The target is an HTH hxlR-type domain-containing protein from Bacteria.

Target sequence: MLIITMLGDGPRRFNELKRMVNGVSQRMLTLSLRGLERDGLITRTVTPSTPPRVDYELTELGRSLLGTVSALSAWALENQGEIQKARTAFDASVQ

Starting binder, a minibinder of 82 residues: SFREGLSQLSPEEYLVVERFLAKMLRKLAESAKVSSPEEKRRIMREMSKIYRRYVSKYGENSPKLRSVLSIVSAFFESKANQ

Folding the sequences together gives this model.
């Protein structure tokens, strides 16, 4: 499951995301979250408290990526037959 | 299928694909804001560079990941040409 999907229902803390991803190291999750933040897909909000609370949340651009993934899946499904036909023809021609 | 390809990736490979999707989405948004064919071609070259970088860094030892990256790249290039 994509991080952007996990944030679909609202902000989440790092430890919530880590439990949801399951099988990803803390280092890999941190690098991915930093990259998504740098690319403008999520924001990181620090609430001053004891201890400080850190939340991750989708931006508007981040929400649009959910729609793009759906369109990509539909496109791939719609074109699966033509892609396979082209691959079969290509493989036959190189033999 | 593409959804089956995604489900067969490791959790770390999933994150790689997500980061790639993010970068390609940004390039598509940039392409939508320019009308010059020269600017659109520049953005297309940048998308190709991102794709090659990801394949080189992550795809050498993972044919499944390389296949997913290729499908994603083709999709975004198709949309950028519209």
């Amino acid at each position: 499951m994509l991080i952007i999907t996990m944030l679909g229902d609202g902000p989440r803390r790092f430890n919530e995301l880590k439990r949801m991803v399951n099988g990803v190291s803390q280092r890999m999750l941190t690098l991915s979250l930093r990259g998504l933040e740098r690319d403008g897909l999520i924001t990181r909000t620090v609430t001053p408290s004891t201890p400080p609370r850190v939340d991750y949340e989708l931006t508007e651009l981040g929400r649009s990526l959910l729609g793009t993934v759906s369109a990509l899946s539909a496109w791939a499904l719609e074109n699966q037959g033509e892609i396979q036909k082209a691959r079969t023809a290509f493989d036959a021609s190189v033999q | 299928s593409f959804r089956e390809g995604l489900s067969q990736l490791s959790p770390e490979e999933y994150l790689v694909v997500e980061r790639f999707l993010a970068k390609m989405l940004r390039k598509l948004a940039e392409s939508a804001k320019v009308s010059s064919p020269e600017e659109k071609r520049r953005i297309m070259r940048e998308m190709s560079k991102i794709y090659r970088r990801y394949v080189s860094k992550y795809g050498e030892n993972s044919p499944k990941l390389r296949s997913v990256l290729s499908i994603v790249s083709a999709f975004f290039e198709s949309k950028a040409n519209q």

Every structure here is a model, and every verdict on a variant reflects predicted interface quality, not measured affinity.

The first variant makes one change, A22->L, in the binder's helix 2. The modelled interface deteriorates, so the starting design remains the reference. In the reference, A22 is a small side chain resting against the target's L41. The model does not settle on a reliable placement for the variant, so no new contacts can be read. Leucine is larger than alanine, and the likely problem is a lack of room for the extra bulk.

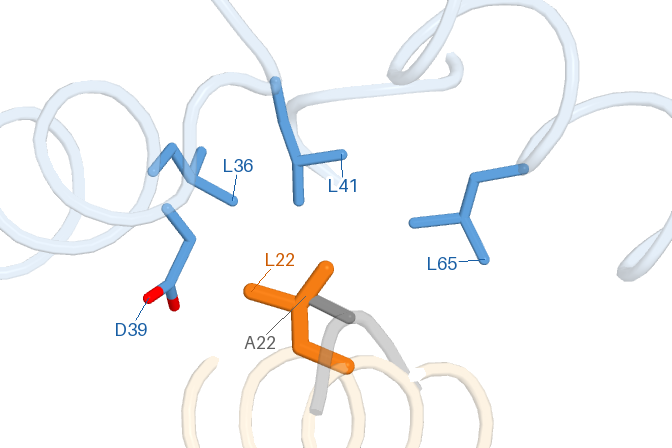
A22->L, with the old side chain in gray, the new one in orange and the target's L36, D39, L41 and L65 in blue. In every panel, a dashed line is a polar contact in that particular model; only those that persist from model to model count as bonds in the text.

The next variant joins two changes, F2->D in helix 1 + V72->L in helix 4. The modelled interface deteriorates sharply. Binder F2 lies against the target's L72, S73 and A76, while binder V72 only grazes the target's L72. The variant has no dependable pose, and the two changes are not separated. The suspicion falls on F2->D, since it puts a negative charge where an aromatic ring met a largely nonpolar patch.

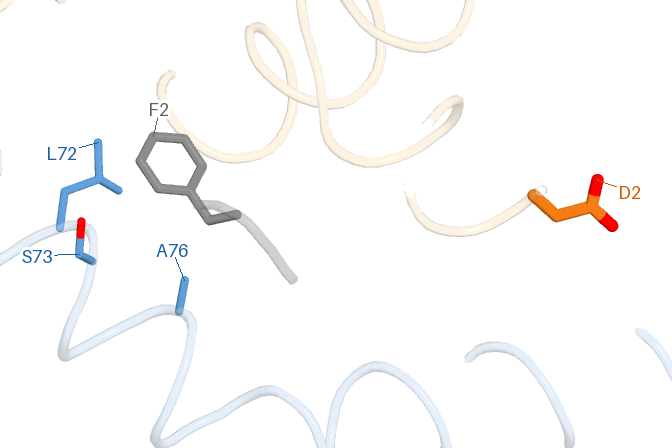
F2->D laid onto the earlier design's pose, near the target's L72, S73 and A76.

R19->E + F75->A are tried together, in helices 2 and 4. Again the modelled interface deteriorates by a wide margin. Binder R19 touches the target's S32, and binder F75 sits against A71, L72 and W75. Neither replacement can be placed with confidence. Alanine removes almost all of the phenylalanine's nonpolar surface, which may be the greater loss, but this pair alone cannot show it.

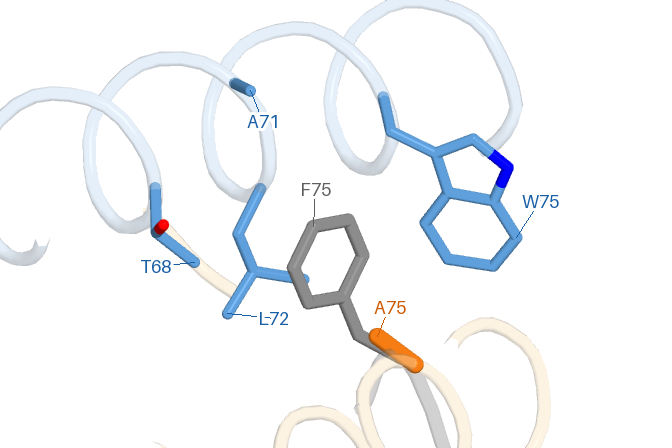
F75->A, near the target's T68, A71, L72 and W75.

F75->L tests that helix 4 position alone. The modelled interface deteriorates greatly here too, and the reference stands. The phenylalanine's contacts with the target's A71, L72 and W75 have no trustworthy counterpart in the variant. Leucine is still nonpolar but has no aromatic ring, so greasiness by itself seems not to be enough at this position.

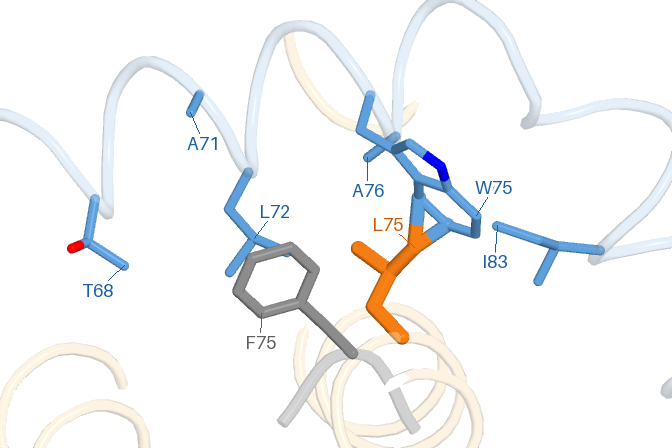
F75->L, near the target's T68, A71, L72, W75, A76 and I83.

E18->A in helix 2 + N81->S near the end of helix 4 make up another variant. The modelled interface deteriorates severely. Binder E18 is busy in the reference: it lies against the target's L2, I3, I4 and L36, and its side chain hydrogen-bonds to the backbone of I3 and I4. Binder N81 has no steady contact with the target. The variant's pose is unreliable. Alanine cannot make those side-chain hydrogen bonds, so E18->A is the likelier culprit, though the two changes are never tested apart.

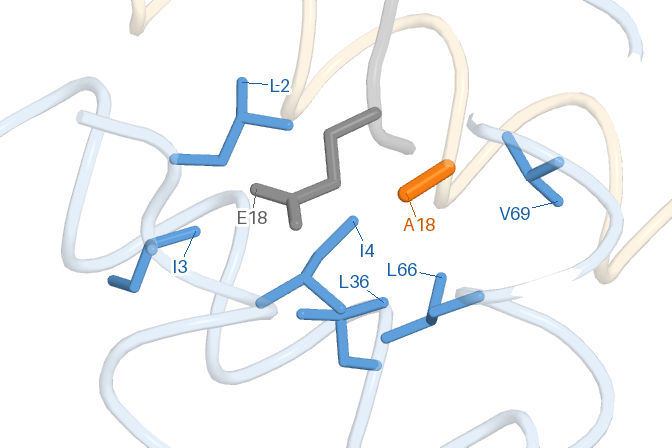
E18->A, near the target's L2, I3, I4, L36, L66 and V69.

L21->Y changes a helix 2 leucine that makes only light contact with the target's L65, V69 and L72. The modelled interface deteriorates, and the variant's position on the target is uncertain. Tyrosine is bulkier than leucine and carries a polar hydroxyl; either property could be unwelcome beside these three nonpolar residues.

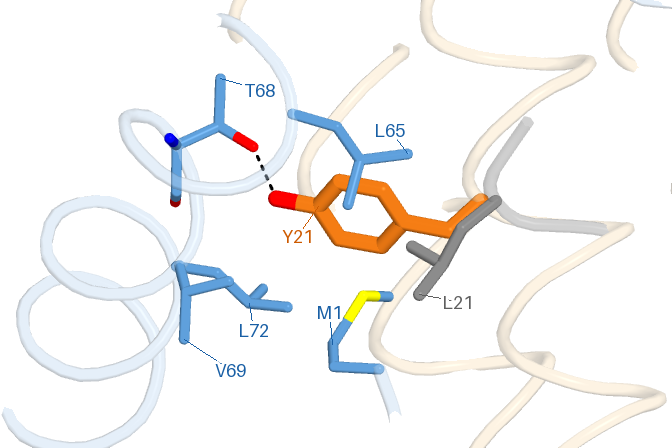
L21->Y, near the target's M1, L65, T68, V69 and L72.

L25->F enlarges another nonpolar side chain in helix 2. This time the modelled interface improves, and L25->F is carried forward into a new reference. Binder L25 rests against the target's L61 and L65; F25 keeps both and adds S64 and T68. Elsewhere, binder L15 gains the target's M28, while binder A22 loses L41 and binder K23 loses its salt bridge with D39. The larger aromatic side chain probably covers more of the target, enough to outweigh those losses.

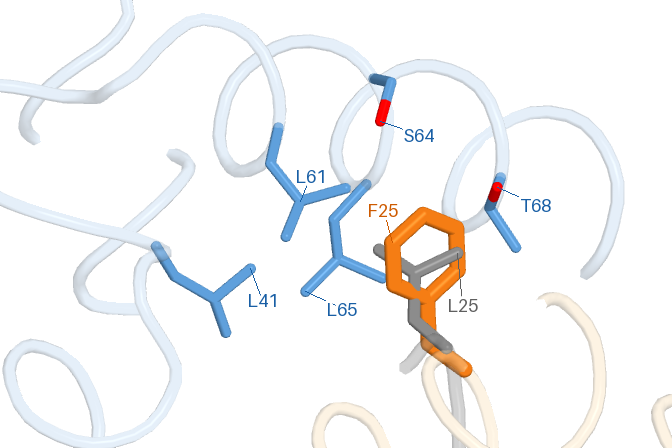
L25->F, near the target's L41, L61, S64, L65 and T68.

L15->A + F25->Y are both in helix 2. The modelled interface deteriorates. Binder Y25 holds all four of F25's contacts and adds a hydrogen bond to the target's S64. Binder L15, by contrast, lay against I3, V24, M28 and S32, and A15 merely grazes M28 and S32. The shrunken side chain at 15 is the more visible loss, but the pair leaves open whether the tyrosine also does harm.

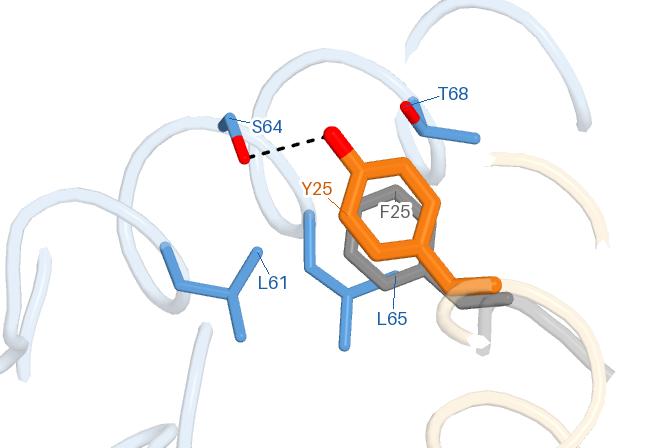
F25->Y, near the target's L61, S64, L65 and T68.

G5->E places a charged side chain in helix 1 where glycine has no steady contact with the target. The modelled interface is essentially unchanged, so the reference stays. Binder E5 does form a salt bridge with the target's R87, as opposite charges would suggest. Yet the new contact brings no predicted gain, perhaps because a salt bridge exposed to water is often worth little.

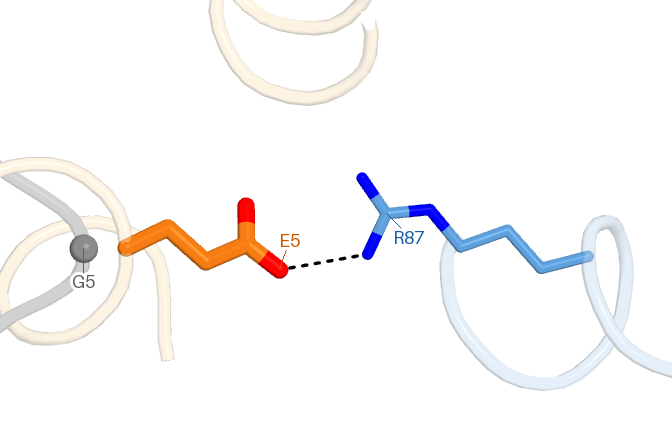
G5->E, near the target's R87.

R19->M returns to helix 2, and the modelled interface holds level. In the current reference R19 only brushes the target's S32, and M19 does the same. Swapping a charged side chain for a nonpolar one costs nothing noticeable, which suggests that the arginine's charge contributes little here.

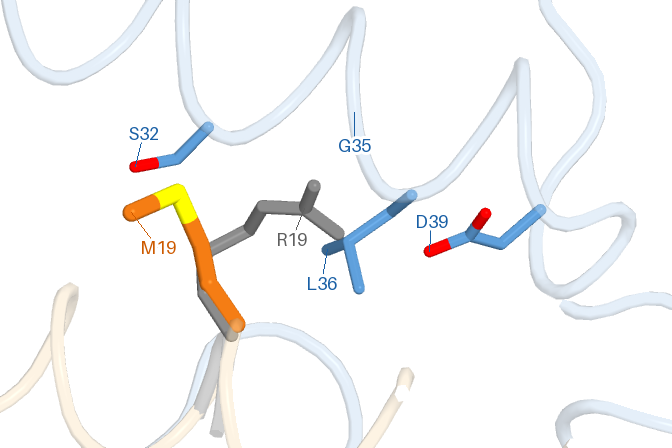
R19->M, near the target's S32, G35, L36 and D39.

R19->Q + F75->H combine a change in helix 2 with one in helix 4. The modelled interface deteriorates. Binder Q19 gains a hydrogen bond to the backbone of the target's S32, so the contacts at 19 look richer, not poorer. Binder H75 keeps A71, L72 and W75 but loses T68, and binder E18 loses I4. Histidine is aromatic but more polar than phenylalanine, which may suit this nonpolar surface less well; the pairing keeps that tentative.

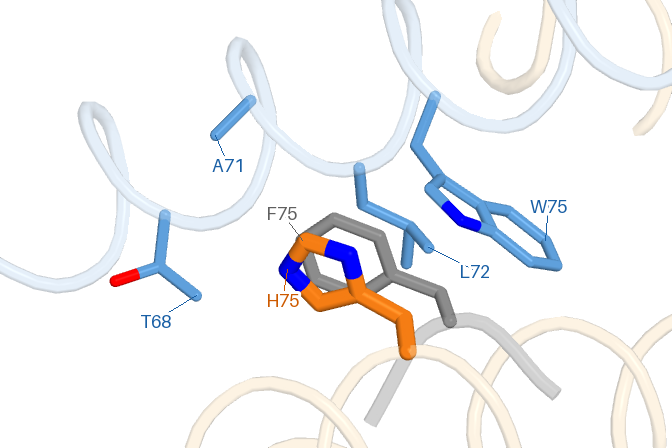
F75->H, near the target's T68, A71, L72 and W75.

F76->L trims the neighboring helix 4 side chain. The modelled interface deteriorates. Binder F76 lies against the target's T68, whereas L76 scarcely reaches it. Binder L21 picks up L65 and binder E18 loses I4. The smaller side chain, with no ring, probably leaves T68 less well covered.

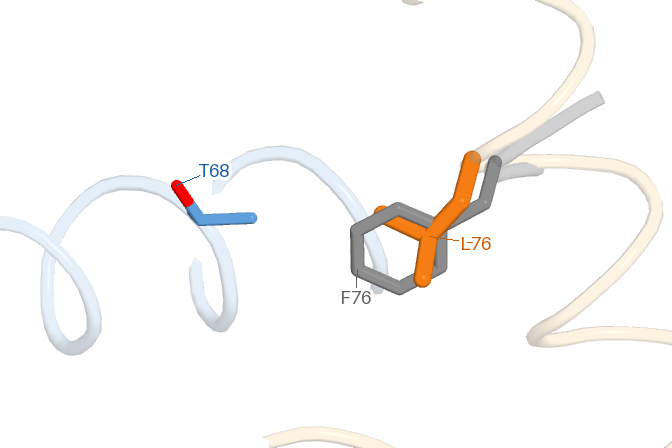
F76->L, near the target's T68.

E12->F in helix 2 + F76->L in helix 4 come next. The modelled interface deteriorates heavily, further than with F76->L alone. Binder F12 still meets the target's M28, just as E12 did, and L76 again makes only faint contact with T68. Binder F25 loses S64 and binder F75 loses T68, while L21 gains L65 and I71 gains W75. The phenylalanine at 12 seems to add to the damage, but its own contacts do not show why.

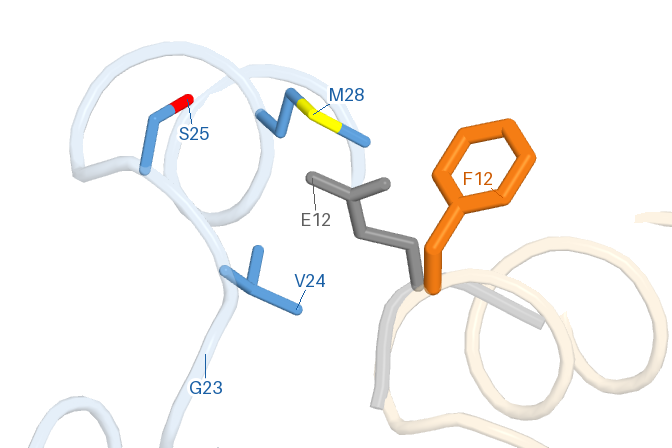
E12->F, near the target's G23, V24, S25 and M28.

R19->L puts a branched nonpolar side chain at 19. The modelled interface stays about where it was. Binder L19 gathers more contacts than R19, touching the target's S32, G35 and L36, but the prediction gives no credit for them. Extra contact at this position, it appears, is not a limiting need.

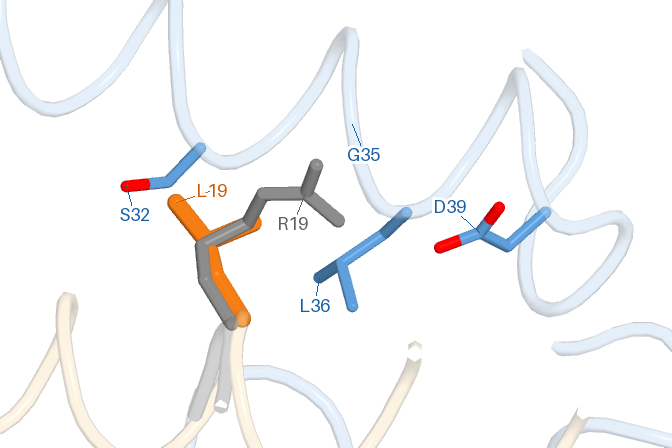
R19->L, near the target's S32, G35, L36 and D39.

R3->K exchanges one positively charged side chain for another in helix 1. The modelled interface neither gains nor loses appreciably. Both R3 and K3 lightly touch the target's S73, and binder E18 loses I4. The retained charge and similar length offer a simple reason for so small an effect.

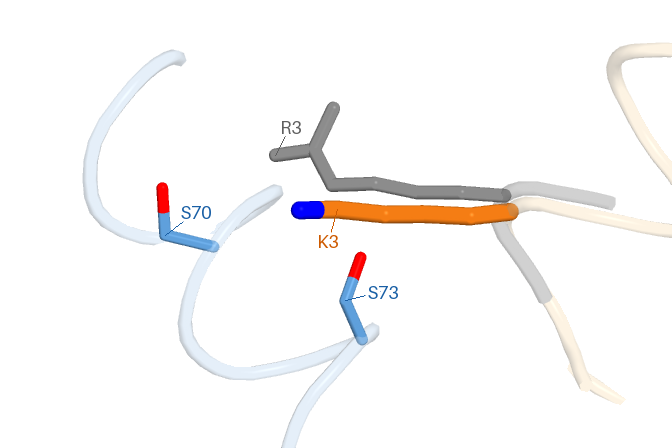
R3->K, near the target's S70 and S73.

E12->S shortens the helix 2 side chain and removes its charge. The modelled interface is much the same as before. Binder S12 still rests against the target's M28, as E12 does. The glutamate's charge therefore seems unimportant here, which is reasonable beside an uncharged methionine.

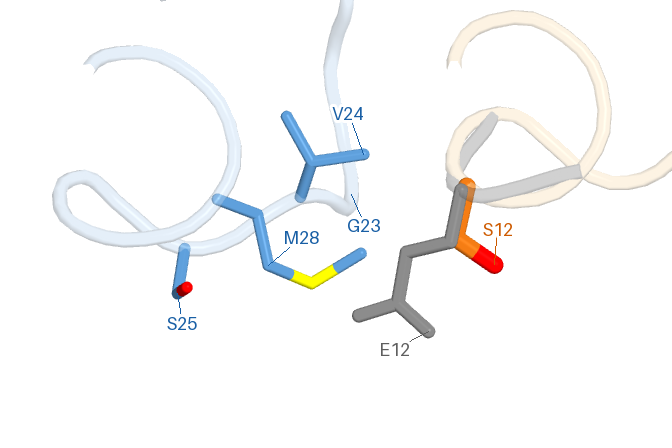
E12->S, near the target's G23, V24, S25 and M28.

A29->K in helix 2 + S78->M in helix 4 form another variant. The modelled interface improves, and both changes are carried forward. Binder A29 has no steady contact, and K29 just grazes the target's L61. Binder S78 scarcely meets W75, whereas M78 lies firmly against it. Methionine's longer, nonpolar side chain is a plausible source of the gain, but the two changes are not tested separately.

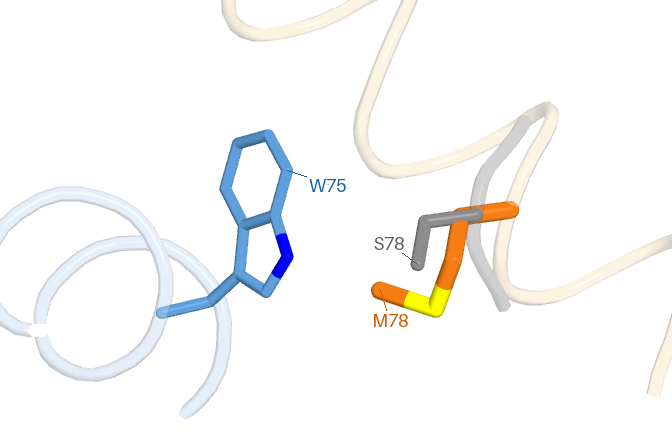
S78->M, near the target's W75.

Y14->Q replaces a helix 2 aromatic side chain with a smaller polar one. The modelled interface improves greatly, and the change is kept. Binder Y14 rests against the target's M1 and L2; Q14 instead hydrogen-bonds to the backbone of M1. Binder R3 also gains a hydrogen bond to S73, and binder L6 now meets L2. Glutamine's polar side chain may suit the exposed backbone at M1 better, and its smaller size may give L6 room, though the contacts cannot rank these effects.

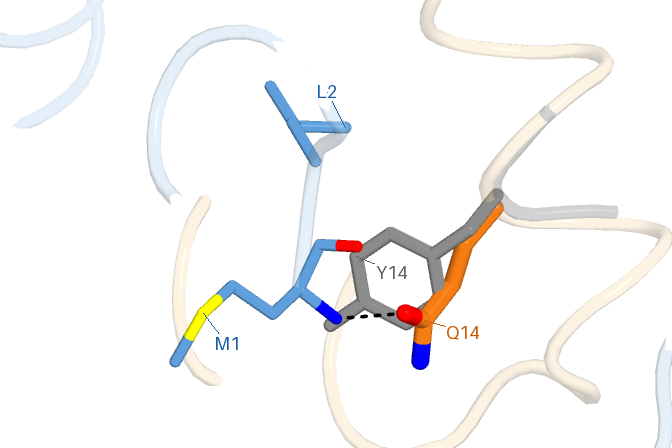
Y14->Q, near the target's M1 and L2.

That variant is the best overall, far ahead of the start by prediction, and it carries L25->F, A29->K, S78->M and Y14->Q.

Final binder sequence: SFREGLSQLSPEEQLVVERFLAKMFRKLKESAKVSSPEEKRRIMREMSKIYRRYVSKYGENSPKLRSVLSIVSAFFEMKANQ

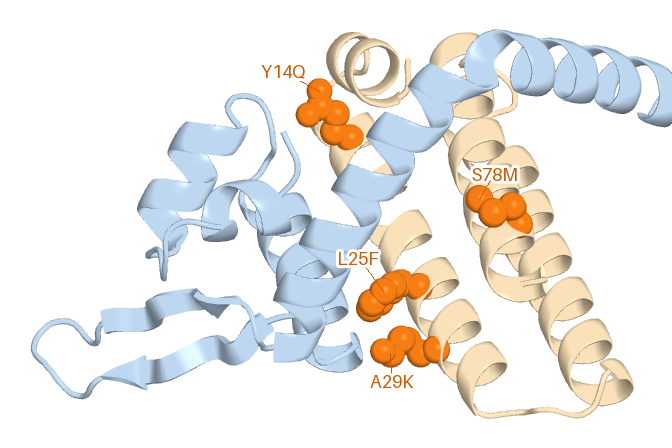
The whole final complex, with the target in pale blue, the binder in pale orange and the side chains that differ from the start as orange spheres.

The predictions favor a binder that covers this target's nonpolar helical surface with well-fitted aromatic side chains and reserves polar groups for exposed backbone. Position 75 carries much of the interface: phenylalanine is favored beside A71, L72 and W75, leucine alone is very costly, and alanine and histidine also fare badly, though each comes with a change at 19. Position 76 favors phenylalanine over leucine against T68. At 25, phenylalanine is better than leucine, while tyrosine remains unresolved.

Other lessons are less certain because changes came together. A nonpolar residue at 2, glutamate at 18 and leucine at 15 all look worth keeping, and a long nonpolar side chain at 78 probably helps by covering W75. At 14, a polar side chain able to hydrogen-bond to the backbone of M1 is strongly favored over tyrosine.

Bulk is not a general remedy: leucine at 22 and tyrosine at 21 are both unfavorable, and phenylalanine at 12 is suspect. Positions 3, 5 and 19 tolerate the single changes tried, as does 12 with serine. New contacts there, even a salt bridge to R87, bring no predicted benefit, so a longer contact list should not be mistaken for a better interface.